Engineer: The target is a hemerythrin-like domain-containing protein from Planotetraspora thailandica.

Target sequence: MDVVRGVGESDVNRAGQVADHIEFISGVLHGHHAAEDALLWPKLLDRGSDDVAAVVHVMEGQHEAIDEANQGIKKELDPWCGTAAVRHRDGLAGALERLNSALVEHTALEEERILPLAEKYSPRVYASYAKRLYGTPTPPRSTV

Starting minibinder: MEDLLLRLLEILLRRASSLARIFRKWMQSAEDDDDDFDDDDDDDFDDKEIREFYRYASEQLEKLKEHFKYFKKFVQ

Predicted starting complex, target first:
Amino acid sequence: MDVVRGVGESDVNRAGQVADHIEFISGVLHGHHAAEDALLWPKLLDRGSDDVAAVVHVMEGQHEAIDEANQGIKKELDPWCGTAAVRHRDGLAGALERLNSALVEHTALEEERILPLAEKYSPRVYASYAKRLYGTPTPPRSTV
Amino acid sequence: MEDLLLRLLEILLRRASSLARIFRKWMQSAEDDDDDFDDDDDDDFDDKEIREFYRYASEQLEKLKEHFKYFKKFVQ
Repeated sequence: MDVVRGVGESDVNRAGQVADHIEFISGVLHGHHAAEDALLWPKLLDRGSDDVAAVVHVMEGQHEAIDEANQGIKKELDPWCGTAAVRHRDGLAGALERLNSALVEHTALEEERILPLAEKYSPRVYASYAKRLYGTPTPPRSTV
Repeated sequence: MEDLLLRLLEILLRRASSLARIFRKWMQSAEDDDDDFDDDDDDDFDDKEIREFYRYASEQLEKLKEHFKYFKKFVQ
């Protein structure tokens, strides 16, 4: 039985445990994609061909779909944690199915088209990406 | 068949592993050469930042592996 759909009505303790797993997943996705949108896509667009630009455009759209799925998850997760109500559980399961479908497509395209490019690019491009992923310039930021 | 959350976690683990592999390669490459080119803008922290990001990515990968094991016990 599906872990989410297997949580009984009013079983708030189990709903909380499942919610912890879901929040972990959502947080990992958000951080990864925010860095790609802010750092990696601009670098690939700046240095890539029209073919690369087309792939990046598709990837940006897939991030929007994943973000929408994550928003749908959060909308159901908060009330579900407090109640274990079946309607929120079922809405949550539907949102997770949408996330899974979008993520499968996204990851397949990423592995086919993006990862080879990342292996080809210099550490300079990579350093810019990592800098944005961690949010802020290091202490040397003042040296510019 | 497979649980939906398990499938999602497997995807996350695969992505994190790929990212850590790329970081490691770039960390080794950055130690080797570069620098002479234009060392005045973002380049000041390339080597150190790449190492810090690889360490951070490795820690995220380990957290994912640990969470994956925890989740598998949770679903039995």

All structures and outcomes here are computed predictions, untested by experiment.

What's the binding outcome of L4->S with H67->T in the binder?

Analyst: A predicted reduction, so the parent stays. L4 lies against target L96, E97 and N100, and the smaller serine loses E97. Threonine gives up H67's hydrogen bond to target H21. Either loss could matter.

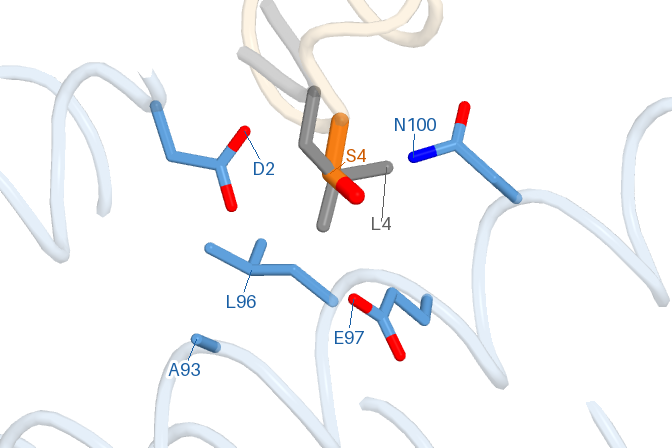
L4->S near target L96, E97 and N100, with the old side chain gray, the new orange and target residues blue. These views use one predicted model apiece and draw its polar contacts as dashes; a bond that most other predictions lack is treated as absent in the text.

Engineer: Do E49->D and F53->R improve recognition of the target?

Analyst: No, predicted recognition worsens. In the binder's second helix, F53 rests on target A130 and K131. Arginine keeps only K131, perhaps an awkward like-charged neighbour, while D49 loses a marginal contact there.

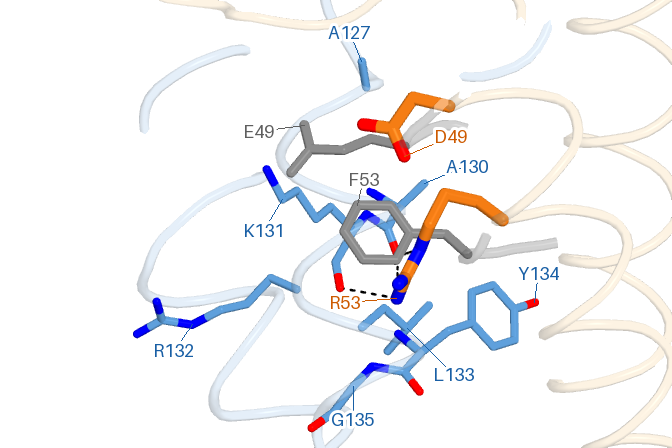
F53->R and E49->D near target A130 and K131.

Engineer: Do F23->K, I50->T and Y70->K weaken binding?

Analyst: No, modelled binding looks unaffected, and the parent stays. The lysines give up aromatic contacts with target Y126 and H21. The binder shifts, bringing T50 against target P123 and F53 against A35, which may compensate.

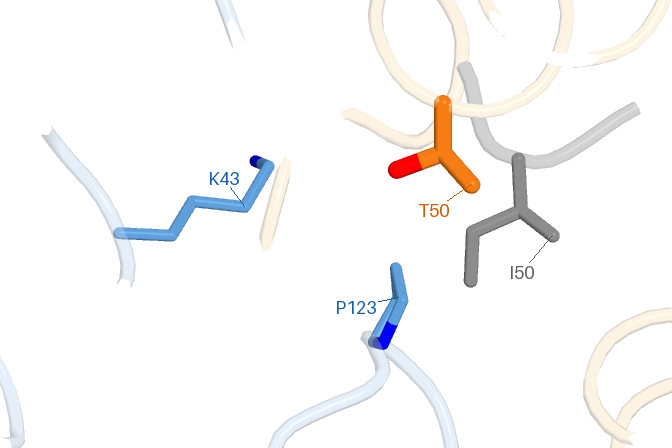
I50->T near target K43 and P123, with the old binder overlaid on the new pose.

Engineer: Do D43->N and F53->H reduce affinity?

Analyst: No, predicted affinity seems steady, so neither is kept. Loop residue 43 loses a faint contact with target R124. As the binder moves, histidine leaves target A130 and K131 and grazes L39, while binder I22 gains target L115, possibly offsetting that.

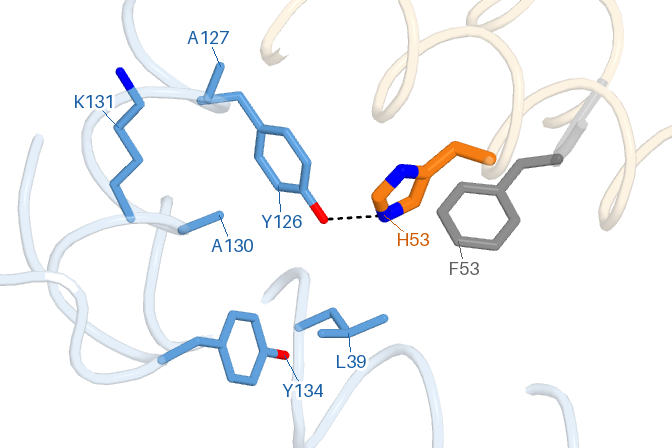
F53->H with target L39, A130 and K131.

Engineer: Do L5->F, F23->R and Y56->F do anything to binding at all?

Analyst: Yes, they weaken it sharply in the prediction, leaving no reliable placement to inspect. In the parent, L5 nestles among target V4, I22 and L96, F23 meets Y126, and Y56 meets Y134. Crowding at position 5 is one possibility.

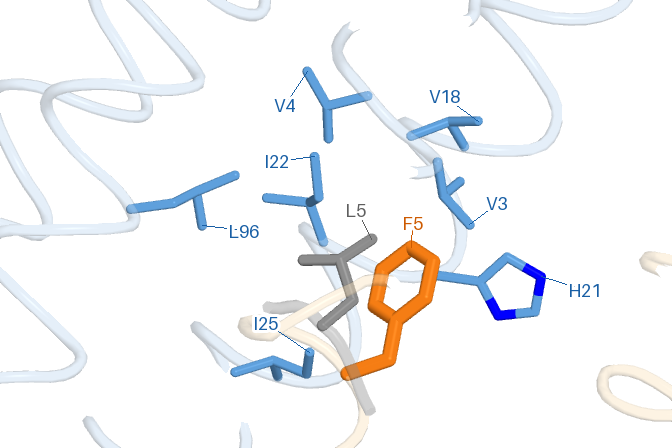
L5->F near target V4, I22 and L96, with the variant overlaid on the earlier pose.

Engineer: What's the verdict on L12->P and F23->L?

Analyst: Unfavourable, with weaker predicted binding. L12 covers target I25, V28 and L29. Proline loses I25 and, lacking a backbone amide hydrogen, probably strains the first helix. The binder shifts, and L23 only brushes target L39.

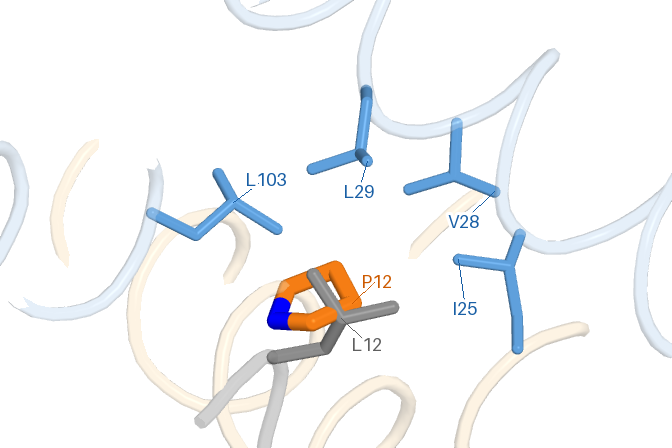
L12->P beside target I25, V28 and L29.

Engineer: What's the outcome of S18->L with S29->D?

Analyst: A predicted improvement, making this the new parent. Both first-helix serines hardly reach the target. In an altered pose, leucine sits against target E110 and L115, while aspartate hydrogen-bonds to target S122 and lies beside positively charged R124. Added nonpolar burial and polar pairing could both contribute.

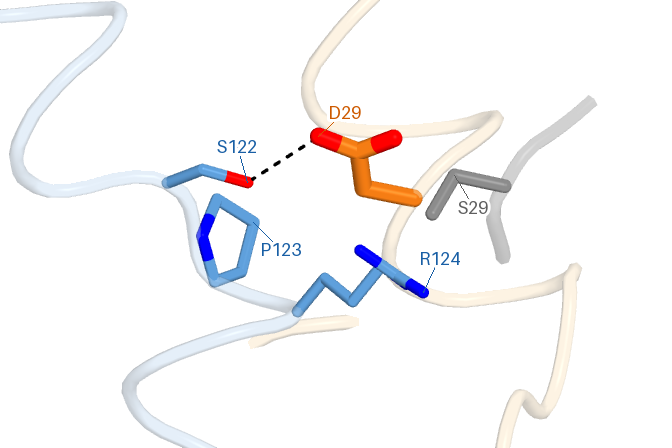
S29->D beside target S122, P123 and R124.

Engineer: Do L4->E, D34->R and E49->L improve recognition?

Analyst: No, predicted recognition is unaffected, and the parent stands. E4 trades nonpolar packing for hydrogen bonds to target N100, though it approaches like-charged E97. L49 swaps a salt bridge with target K43 for contact with L39. Loop position 34 stays unengaged.

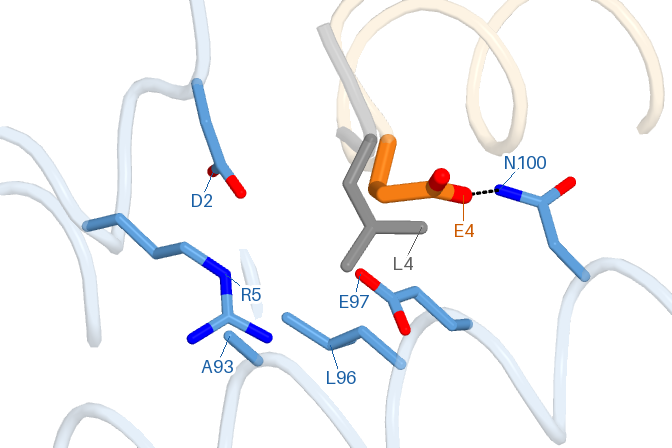
L4->E near target L96, E97 and N100.

Engineer: Do D29->T and F53->R weaken binding?

Analyst: Yes, greatly, according to the prediction. Threonine loses the hydrogen bond to target S122 and the contact with R124. Arginine still touches target L39, but puts charge on a greasy surface. Binder W26, E49 and Y56 lose contacts too, suggesting wider loosening.

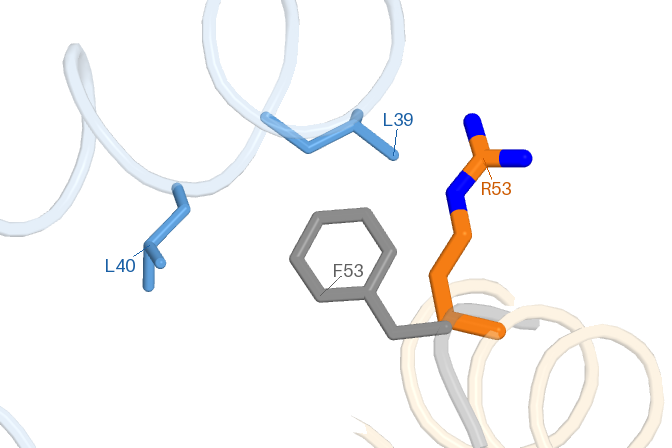
F53->R beside target L39 and L40.

Engineer: Do A16->D, F23->P and E49->N reduce affinity?

Analyst: Yes, predicted affinity decreases. D16 gains a hydrogen bond to target H32, but proline abandons target L40 and may distort the helix. N49 touches target L39 instead of pairing with K43, and binder R15 loses its bonds to target H106 and E110.

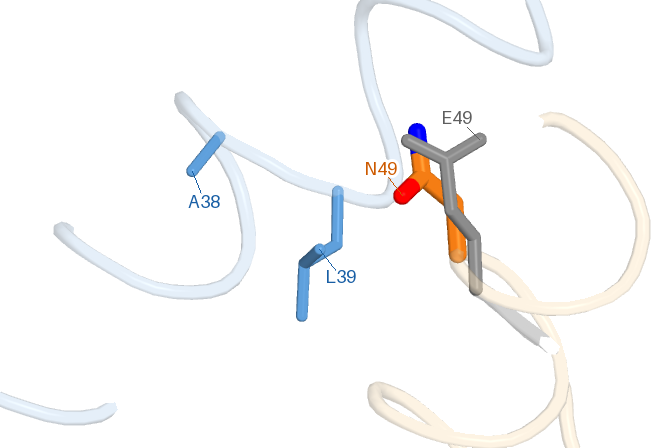
E49->N near target A38 and L39, with the old binder overlaid on the new pose.

Engineer: Do L5->A and F71->L do anything to binding?

Analyst: Yes, it's predicted to be far weaker, with no dependable pose. Alanine would underfill the space among target V4, I22 and L96, and leucine removes a ring from target H21. Their effects can't be separated.

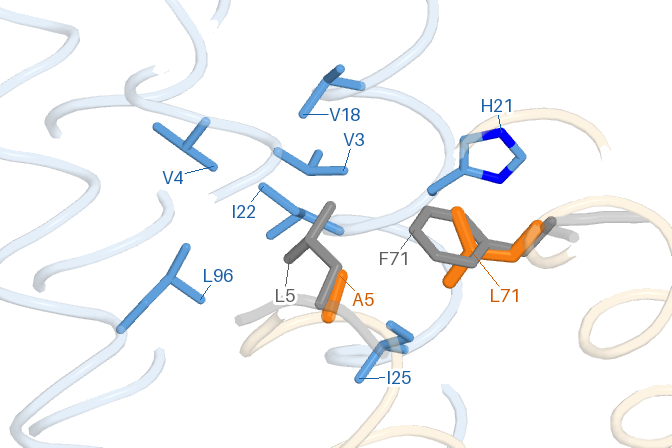
L5->A and F71->L near target V4, H21, I22 and L96.

Engineer: What's the verdict on L5->F with D39->E?

Analyst: Very unfavourable for predicted binding. Phenylalanine keeps leucine's partners and also reaches target V3, V18 and H21, but binder L8 loses target L96 and I11 loses T107. Loop position 39 stays unengaged, so I suspect the bulky ring pries the helix away.

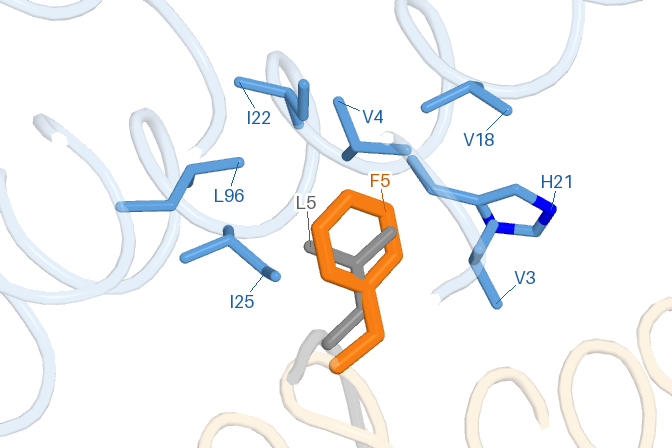
L5->F among target V3, V4, V18, H21, I22 and L96.

Engineer: What's the outcome of E2->G and L64->S?

Analyst: No meaningful predicted shift, so neither is adopted. Position 2 has no lasting contact either way. Serine mostly gives up L64's packing on target F24 and V28, suggesting that contact is dispensable.

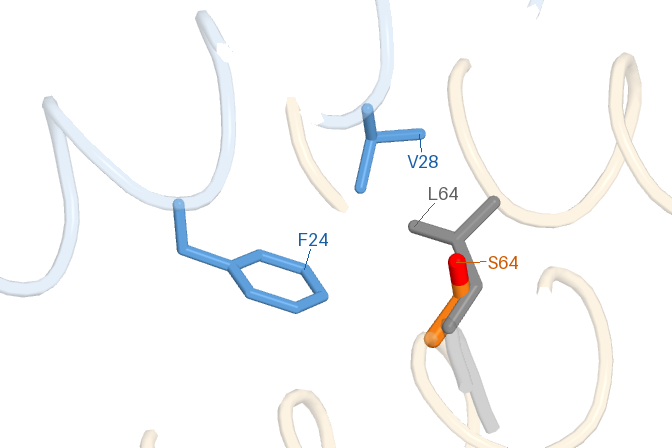
L64->S beside target F24 and V28.

Engineer: Do F23->K, D32->E and D46->E improve recognition?

Analyst: Yes, predicted recognition improves, and this becomes the parent. The contacts don't readily explain it: position 23 loses target L40, 32 its light touch on R124, and 46 its salt bridges to K43 and R47. The benefit may be indirect, since binder K25, D29 and A30 settle against target E119, S122 and R124, respectively.

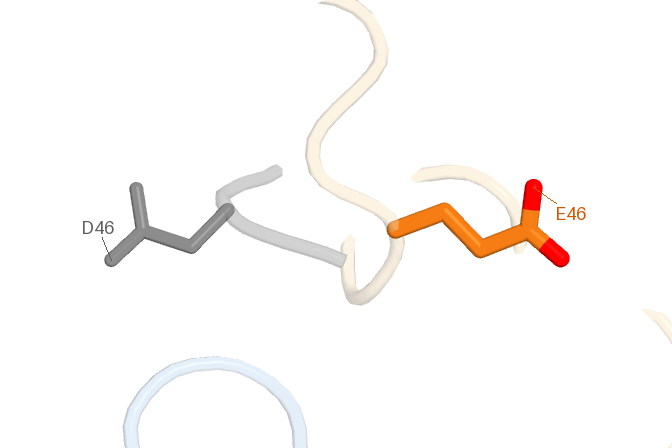
D46->E, with the old binder overlaid on the new pose and no target residue near enough to draw.

Engineer: Do R15->Q, D33->L and F37->D weaken binding?

Analyst: No, modelled binding looks unaffected, and the parent remains. Glutamine loses R15's salt bridges to target E36 and E110, but hydrogen-bonds to H33 and T107, which may suffice. L33 forfeits a salt bridge to target R124, and D37 loses only glancing contacts.

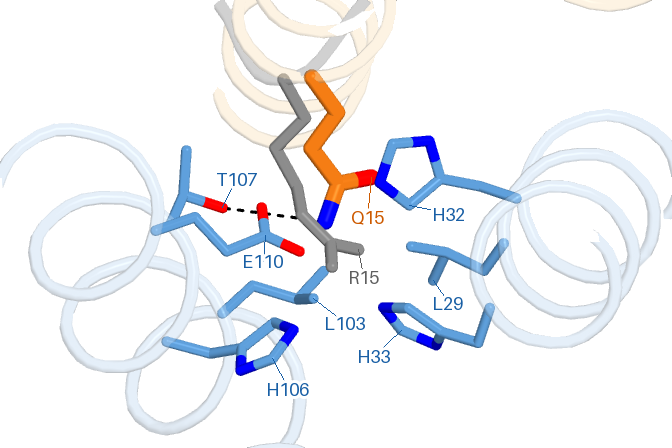
R15->Q near target H32, H33, T107 and E110.

Engineer: Do L4->I, L9->F and R15->Q reduce affinity?

Analyst: No, predicted affinity seems steady, so the parent stays. Isoleucine retains target L96 and E97, phenylalanine covers target F24 and I25 as leucine does, and glutamine again bonds to target H33 and T107. These sites appear accommodating.

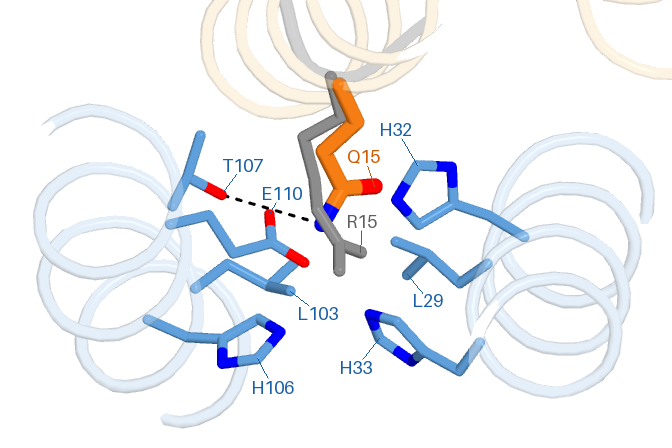
R15->Q beside target H33, H106 and T107.

Engineer: Do L5->A, R14->F and H67->N do anything to binding?

Analyst: Yes, predicted binding falls steeply, and no credible pose emerges. The substitutions shrink the side chain facing target V4, I22 and L96, remove binder R14's charge beside target E111, and replace the ring that meets target H21 and F24. Position 5 is again a suspect.

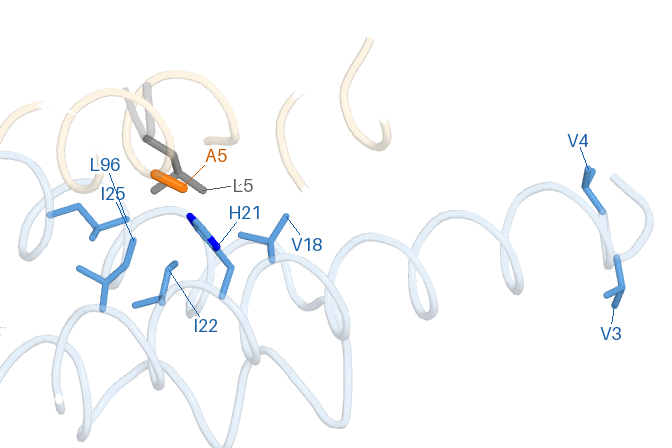
L5->A near target V4, I22 and L96.

Engineer: What's the verdict on F53->E with Y70->K?

Analyst: Unfavourable, with much weaker predicted binding. Glutamate gains a salt bridge to target K43 but loses L40, and lysine leaves target H21. Y70->K was tolerated in an earlier combination, so I suspect charge against target L39 and L40, though that round had a different parent.

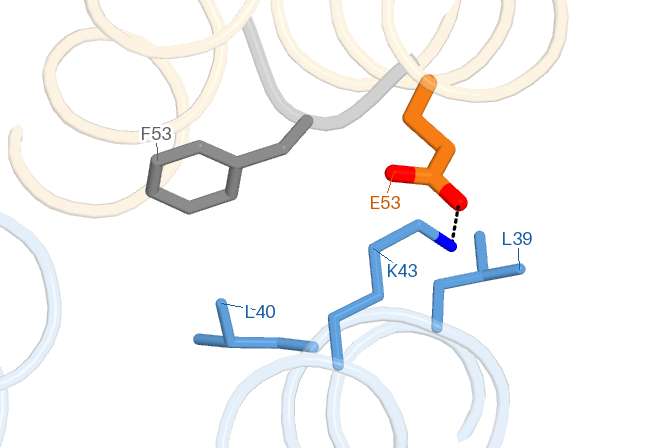
F53->E near target L39, L40 and K43.

Engineer: What's the outcome of A30->I, D35->E and E52->G?

Analyst: A predicted reduction. Isoleucine loses alanine's contact with target R124, perhaps through bulk. Glycine nearly loses target L39 and may loosen the second helix. Loop position 35 remains out of contact.

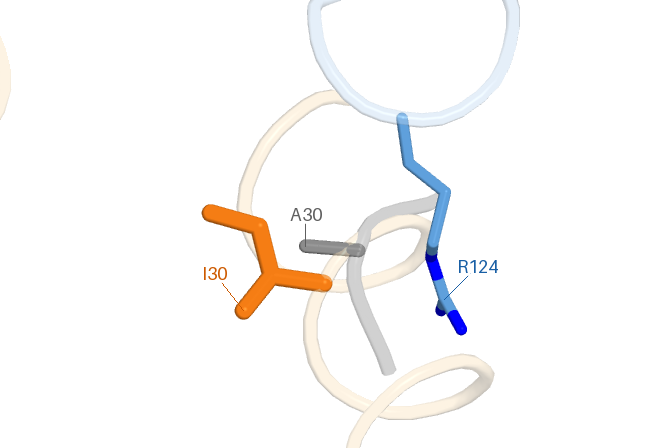
A30->I near target R124.

Engineer: Which design comes out best, and what does this target want?

Analyst: The one carrying S18->L, S29->D, F23->K, D32->E and D46->E, predicted to bind far better than the start.

Final sequence: MEDLLLRLLEILLRRASLLARIKRKWMQDAEEDDDDFDDDDDDDFEDKEIREFYRYASEQLEKLKEHFKYFKKFVQ

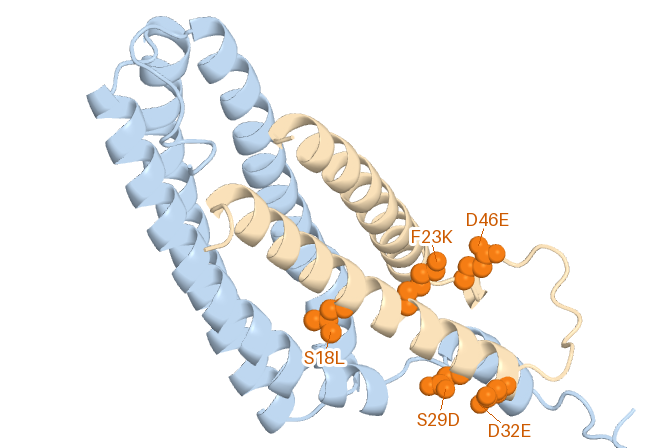
The final complex, with the target pale blue, the binder pale orange and changed side chains as orange spheres.

The predictions favor a first helix with leucines at 5, 8 and 12 along target I22, I25, L29 and L96. Every variant changing L5 fares far worse, though always alongside other substitutions. Further along, they favor L18 against target L115, W26 among target L40, L44 and P123, and D29 with a small A30 at the target's S122 to R124 loop. Position 15 accepts arginine or glutamine, both hydrogen-bonding to target H33.

On the second helix, they favor F53 over target L39 and L40, and rings at 67 and 71 against target H21. Positions 4, 9 and 64 allow some variation. The predictions argue against resizing L5, charging position 53 or putting proline in the first helix, and extra contacts alone don't guarantee a better design.